The target, a bacterial tail assembly chaperone: MEKILYIDGKPVKLKSTGAFMLRYKQQFHRDALKDLYKLQEAVEEETNEETGETVQIIKDIEALNLEIFFDMIWTLAKTANPQIPPAMEWLDTFDEFPLEEILPEALKLIMASMGSTVESKKK

The starting antibody Fv: VH: QVQLQQSGAELARPGASVKLSCKASGYTSELLFINWVKQRTGQGLEWIGEILVEYDLSYYNEKFKGKATLTADKSSSTAYMQLSSLTSEDSAVYFCTRVDGLFIFSERPLEYWGQGTLVTVSA VL: QAVVTQESALTTSPGETVTLTCRSSTGAVRTSHKANWVQEKPDHLFTGLIGGTSNRFPGVPARFSGSLIGDKAALTITGAQTEDEAIYFCALWYSRRFVFGGGTKLTVL

Predicted starting complex, target first:
Amino acid sequence: MEKILYIDGKPVKLKSTGAFMLRYKQQFHRDALKDLYKLQEAVEEETNEETGETVQIIKDIEALNLEIFFDMIWTLAKTANPQIPPAMEWLDTFDEFPLEEILPEALKLIMASMGSTVESKKK
Amino acid sequence: QVQLQQSGAELARPGASVKLSCKASGYTSELLFINWVKQRTGQGLEWIGEILVEYDLSYYNEKFKGKATLTADKSSSTAYMQLSSLTSEDSAVYFCTRVDGLFIFSERPLEYWGQGTLVTVSA
Amino acid sequence: QAVVTQESALTTSPGETVTLTCRSSTGAVRTSHKANWVQEKPDHLFTGLIGGTSNRFPGVPARFSGSLIGDKAALTITGAQTEDEAIYFCALWYSRRFVFGGGTKLTVL
Repeated sequence: MEKILYIDGKPVKLKSTGAFMLRYKQQFHRDALKDLYKLQEAVEEETNEETGETVQIIKDIEALNLEIFFDMIWTLAKTANPQIPPAMEWLDTFDEFPLEEILPEALKLIMASMGSTVESKKK
Repeated sequence: QVQLQQSGAELARPGASVKLSCKASGYTSELLFINWVKQRTGQGLEWIGEILVEYDLSYYNEKFKGKATLTADKSSSTAYMQLSSLTSEDSAVYFCTRVDGLFIFSERPLEYWGQGTLVTVSA
Repeated sequence: QAVVTQESALTTSPGETVTLTCRSSTGAVRTSHKANWVQEKPDHLFTGLIGGTSNRFPGVPARFSGSLIGDKAALTITGAQTEDEAIYFCALWYSRRFVFGGGTKLTVL
């Protein structure tokens, strides 16, 4: 699964594969599922009144663990483009990095690649 | 079919501790979230907390911090709840119920319930 | 602290349509509250009916439906049957925790 977002006027390709958890662990030495579980403190679901779709939005920016957020976004970007620099250097290439626009799309990609590991089984 | 088998009734004295179990089987997700619920006679239901069995990660209703301790054994798909410093107010039926998936990706379905464990605290 | 309120008791007759409601003290109930409806029959037999506001679980009779009506979550039983006599709990999700209503005792005469 992949998507292009426009961040700071630049096209940024984000990609998630079945290797997301392993790549995250190798890069940051942390468990992606544990970090996703912790991210829950700062987000909640909101329903689009016109489409009926639900998305995860940032409810409490002060509760958002920025390290987890940026590390996950970078992992998605690195998967799409192996030539990007380490996370801090990469983030420094942006003058603006709109968290509230990026997080919902990133979570969709992560969910799609992790399949039944993180989703409820539909019956 | 998902099944949740709970341990048998407990009779305890004030000040003692008891440990309840909830064994899950038949689930299709790789992650097992067990929620614990208290029902006192003539009272409604109170949510105690949740445990992600595979990672032994738990989150508590603030009211039950210090009273309840959630642990797990992933090899047997069993969740445990220890109730400490028992009082007559802890006399209740305690249920486990299964929830699929991380909450940020999940509809939090309370589909499957254990049969309940009666805890009686008397002098 | 959020409080979830349900009717304490309702009476209906076989074949009638009855609607149970679930109100949140924090405001309107929305799909993000992931309303669940759970049936309790004698001897503490708990069975989930509806999750995610309107998603009927497999094996639950089609006469049970969930929705949002006004500011409340609602469980509608279209064509109630005598075996539907039970206590019905709603549960609302508030980001990291469920809060249960007090339960509605449904009598079918």

The site centres on a target helix carrying K34, L36, Y37, Q40 and E41, flanked by helical M111 and V118 and by strand residues E45 and Q56. The heavy chain (HC) does most of the packing, and HC E50 hydrogen-bonds to Y37. The light chain (LC) adds salt bridges from LC K34 to E45 and from LC R96 to E41.

Binder residues are marked HC or LC, and unmarked residues are the target's. Numbering is sequential along each chain. All structures and binding effects are computed, not measured. Each design is built on and compared with the reference, the best design so far.

Design 1 makes HC F33W and HC Y55A. HC F33 rests against Y37, and HC Y55 against D31 and K34. The predicted result is a loss of binding relative to the reference. No reliable pose emerges, so crowding near Y37 and lost cover over K34 are only possible explanations.

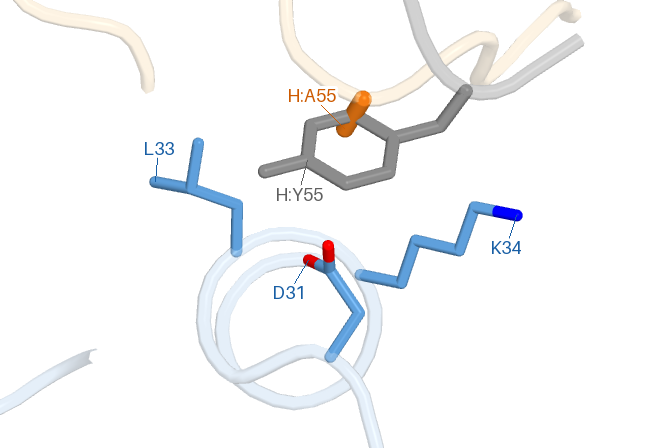
HC Y55A near D31, L33 and K34, with the old side chain gray, the new one orange and target residues blue. Throughout, dashed lines are the polar contacts of just the one model drawn; the text counts only contacts that most of the models share.

Design 2 pairs HC L57N with LC S95D. The leucine lies against K34 and Y37, while the serine grazes E44 and K59. With these changes, predicted binding gets much worse. The binder cannot be placed with confidence. Asparagine may give up useful hydrophobic packing, and aspartate may be repelled by E44.

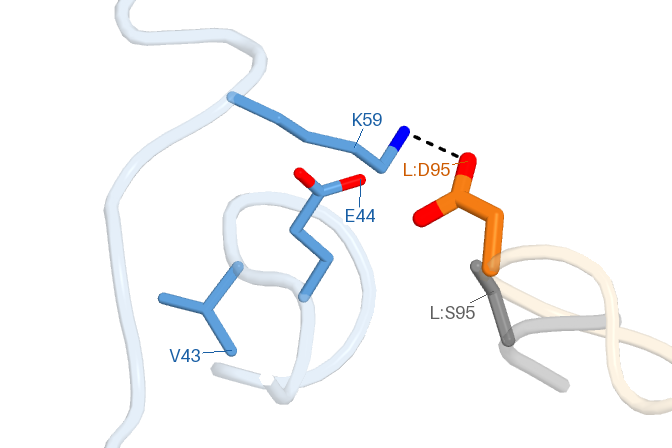
LC S95D beside V43, E44 and K59.

Design 3 makes HC E30Q and HC F103N. The glutamate has no lasting target contact, and the phenylalanine leans on Q40. If both changes were made, binding would probably be about the same. The pose shifts: HC Q30 brushes T117, HC N103 hydrogen-bonds to E119, and HC F105 reaches Q56. These contacts may offset the missing ring. The reference stays.

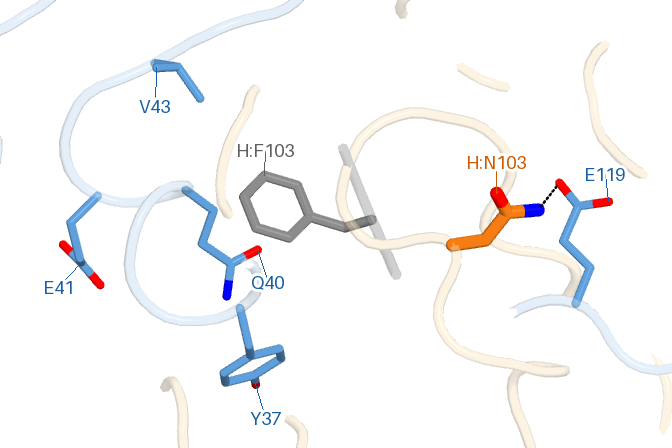
HC F103N with Y37, Q40, E41 and E119.

Design 4 combines HC T28I, HC L31A, HC F33V and HC I104L. HC T28 skims K121, HC L31 skims L33, HC F33 meets Y37, and HC I104 sits among L36, Q40 and Q56. The set is worth a look, because it greatly improves predicted binding, and it becomes the reference.

In a shifted pose, the first HC loop lies along the target's lysine-rich end. HC I28 and HC G26 form backbone-to-backbone hydrogen bonds with K121 and K123 respectively, and HC Y27 meets K122. HC A31 lightly touches L33 and V118, HC V33 has no steady contact, and HC L104 keeps Q40. Smaller side chains at HC 31 and 33 may let the loop settle, though no single change can take the credit.

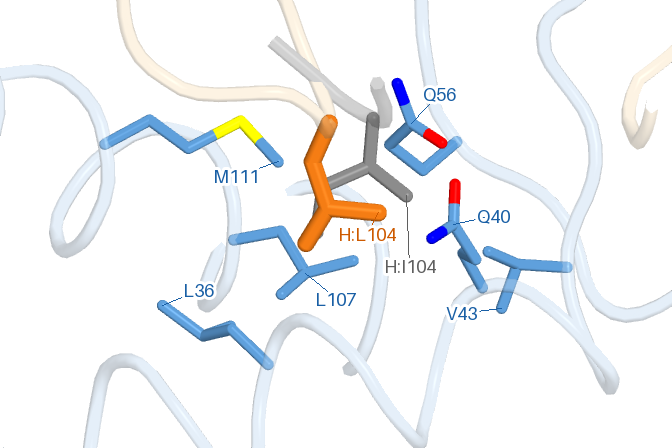
HC I104L among L36, Q40, Q56 and M111.

Design 5 makes HC V99I and HC F105G. The valine has no steady target contact, and the phenylalanine rests on M111. The computed result is a gain in binding, and this design becomes the reference. HC I99 still has no steady partner, and HC G105 only grazes E45, Q56 and M111. Elsewhere, HC A31 closes on L33 and V118, and the backbone bond of HC I28 moves to K123, replacing that of HC G26. Removing the ring may let neighbouring residues seat better, but isoleucine could also help from within.

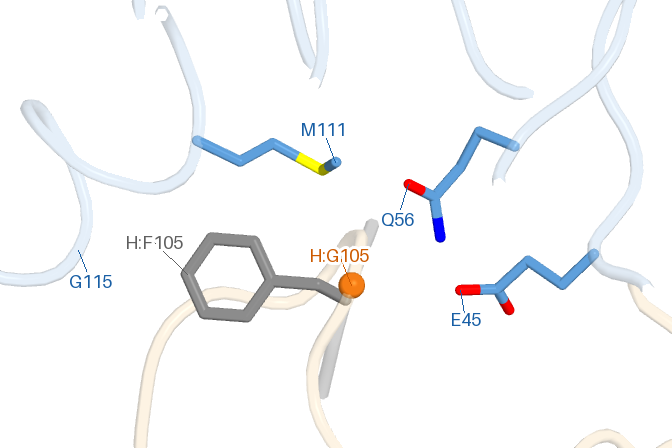
HC F105G near E45, Q56, M111 and G115.

Design 6 makes HC G101N and HC F103H. The glycine just reaches E119, and the phenylalanine now lies across L33, L36, Y37 and Q40. Here, modelled binding gets much worse, with no dependable pose. Histidine may be too polar for this largely hydrophobic patch, or the loop may need glycine's flexibility. The earlier tolerance of HC N103 belongs to a different pose.

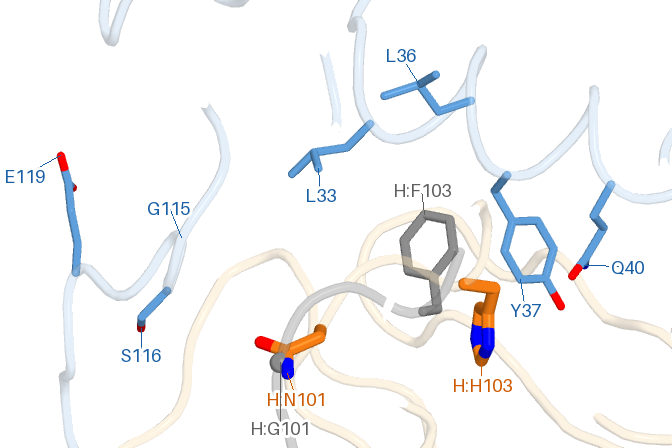
HC F103H and HC G101N with L33, L36, Y37, Q40 and E119.

Design 7 makes HC S58F and HC R108Q, whose old side chains only brush Y37 and Q40 respectively. With this pair, binding would probably be severely compromised. The pose is uncertain, and such light contacts do not explain so large a loss.

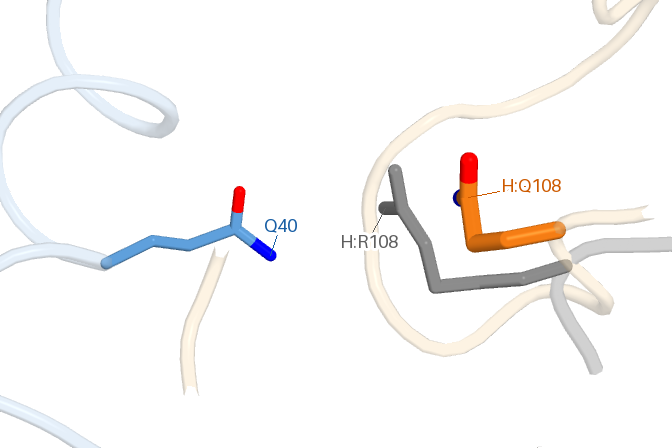
HC R108Q beside Q40.

Design 8 makes HC I28V and HC Y55I. HC I28 bonds through its backbone to K123, and HC Y55 covers D31, L33 and K34. The pair is of interest because it sharply impairs predicted binding. No trustworthy pose results. Isoleucine may fail to replace the tyrosine's broad face, and valine may seat the first loop less well.

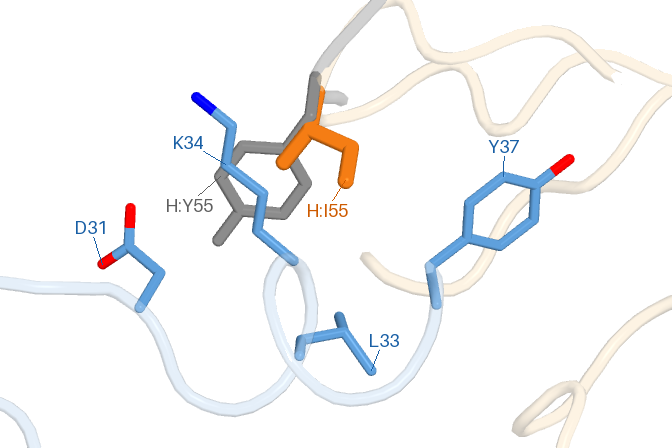
HC Y55I, laid onto the reference pose, near D31, L33, K34 and Y37.

Design 9 makes HC L52F and HC L104I. HC L52 touches Y37, and HC L104 nestles among L36, Q40, Q56 and M111. The prediction is a loss of binding relative to the reference. HC F52 adds L33, and HC I104 trades Q56 for L107. The first loop's backbone bonds rearrange, and HC A31 loses its packing against V118, so the larger ring may be displacing that loop.

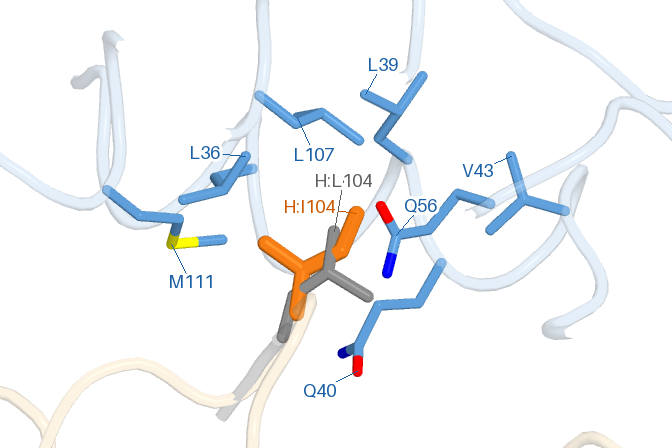
HC L104I among L36, Q40, Q56, L107 and M111.

Design 10 makes HC I28V and HC G105L. The isoleucine holds the K123 backbone, and the glycine skims E45, Q56 and M111. When it comes to this pair, predicted binding gets far worse. HC L105 meets Q40 and M111 and makes a backbone hydrogen bond to Q56, but the pose shifts. HC V28 has no steady contact, and HC A31 loses its packing. The local gains seem to cost the first loop its hold.

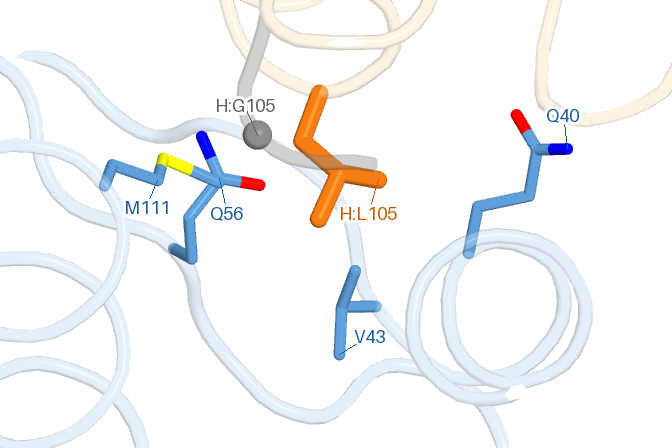
HC G105L near Q40, V43, Q56 and M111, with the old binder laid onto the new pose.

Design 11 restores two starting residues through HC I28T and HC A31L. HC I28 bonds to K123, and HC A31 fits against L33 and V118. If both were reverted, binding would probably be greatly weakened. The pose moves, HC T28 merely grazes K121, HC L31 merely grazes L33, and the salt bridge from HC D100 to K122 disappears. This suggests that one or both positions contribute to the gain in design 4, perhaps because leucine is too bulky for a close approach.

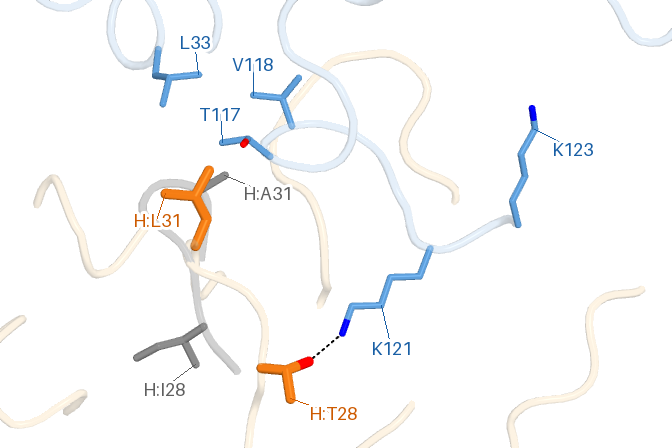
HC I28T and HC A31L with L33, V118, K121 and K123.

Design 12 makes HC Y55F and HC S58R. The tyrosine spans D31, L33 and K34, and the serine lightly touches Y37. These changes merit a look, because they strongly impair modelled binding. The pose is unresolved. The tyrosine hydroxyl may matter near D31, or arginine may sit poorly by a helix bearing K34 and K38.

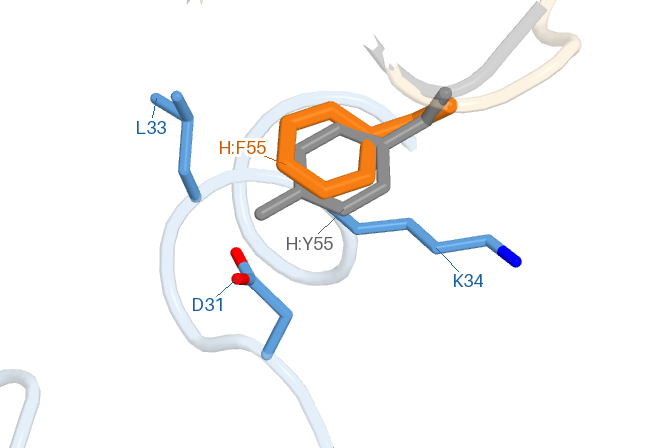
HC Y55F beside D31, L33 and K34.

Design 13 makes HC S29W and HC L52V. The serine lies against K122, and the leucine against Y37. The computed result is a large loss of binding. HC W29 reaches K121 and K122, and HC V52 keeps Y37, but the HC I28 backbone bond and the HC A31 packing are gone. The bulky indole may pry the loop away.

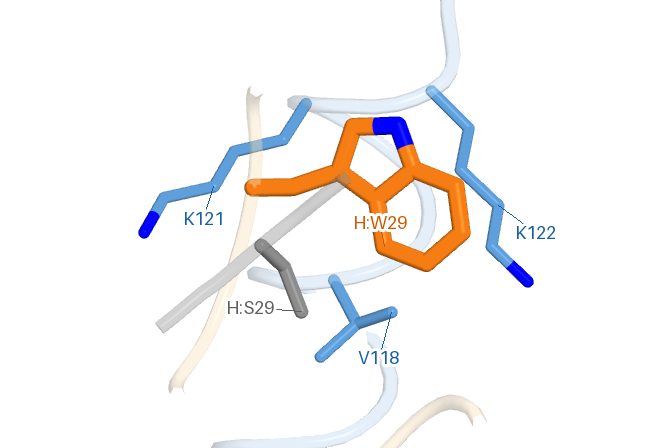
HC S29W near V118, K121 and K122.

Design 14 combines HC Y55L, HC L57I, HC L102I and HC G105D. Between them, HC Y55 and HC L57 cover D31, L33, K34, Y37 and K38. HC L102 contacts L36, M111 and G115, and HC G105 brushes E45, Q56 and M111. With all four changes, expected binding gets much worse, and no pose is convincing. Altered branching could spoil the packing, and aspartate could repel E45.

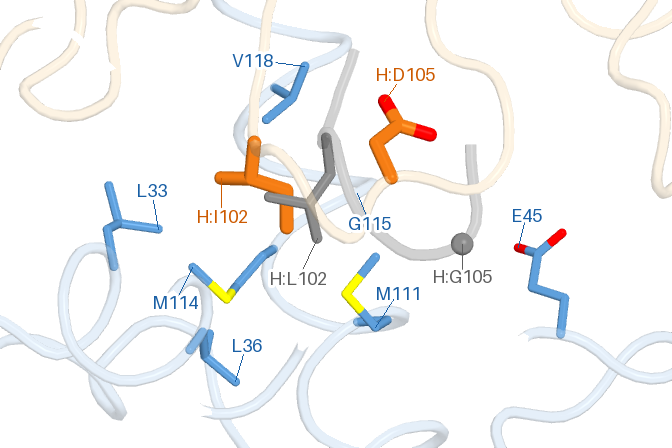
HC L102I and HC G105D with L36, E45, M111 and G115.

Design 15 makes HC L104I and HC G105F. The leucine fits among L36, Q40, Q56 and M111, while the glycine makes only glancing contacts. Were these starting residues restored, binding would probably suffer badly. In a shifted pose, HC F105 takes over the leucine's site and HC I104 moves to Y37. The HC I28 bond to K123 is lost. As in design 10, bulk at HC 105 appears to unseat the binder.

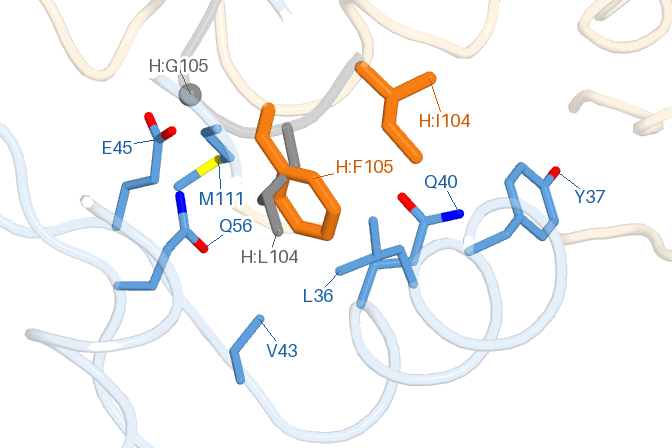
HC L104I and HC G105F among L36, Y37, Q40, Q56 and M111.

Design 16 makes HC Y27L and HC L104I. The tyrosine rests on K123, and the leucine on L36, Q40, Q56 and M111. The pair is worth noting because it hardly moves predicted binding, and the reference stays. HC L27 only skims K122 and K123, while HC I104 keeps L36, Q40 and M111. Isoleucine seems tolerable here, which points to HC L52F and HC G105F as the likelier causes of the losses in designs 9 and 15.

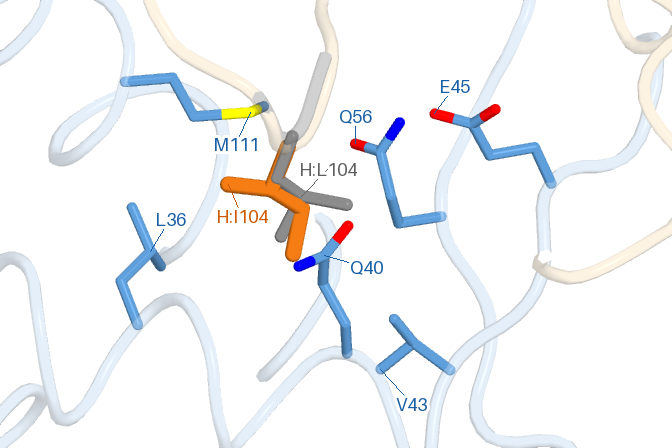
HC L104I with L36, Q40, Q56 and M111.

The best design overall is design 5, carrying HC T28I, HC L31A, HC F33V, HC V99I, HC I104L and HC F105G. It is predicted to bind far better than the start, with moderate confidence in the modelled interface.

Its sequence: VH: QVQLQQSGAELARPGASVKLSCKASGYISEALVINWVKQRTGQGLEWIGEILVEYDLSYYNEKFKGKATLTADKSSSTAYMQLSSLTSEDSAVYFCTRIDGLFLGSERPLEYWGQGTLVTVSA VL: QAVVTQESALTTSPGETVTLTCRSSTGAVRTSHKANWVQEKPDHLFTGLIGGTSNRFPGVPARFSGSLIGDKAALTITGAQTEDEAIYFCALWYSRRFVFGGGTKLTVL

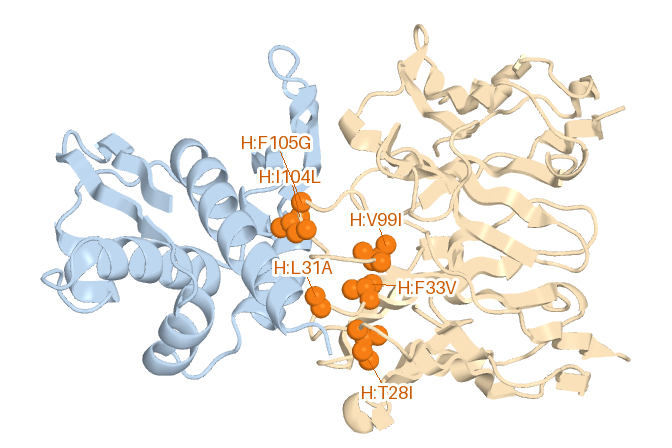
The final complex, with the target pale blue, the binder pale orange and side chains that differ from the start as orange spheres.

The predictions favor a first HC loop that lies close along the target's end, with HC I28 bonded to the K123 backbone, a small HC S29 beside K122, and a small HC A31 against L33 and V118. HC D100 adds a salt bridge to K122. Along the central helix, they favor tyrosine at HC 55, leucines at HC 52 and 57, and the HC E50 hydrogen bond to Y37. Hydrophobic HC L102, HC F103 and leucine or isoleucine at HC 104 cover the patch around L36 and M111, followed by glycine at HC 105. The unchanged light chain supplies polar contacts, with LC R30 and LC K34 pairing with E49 and E45, and LC T31 and LC S32 hydrogen-bonding to T47.

Because the changes always come in groups, these preferences are inferences. With that caution, the predictions disfavor added bulk at HC 29, 31, 52, 58 and 105, replacement of HC Y55, acidic side chains near E44 and E45, and new local contacts that come at the cost of the first loop's hold.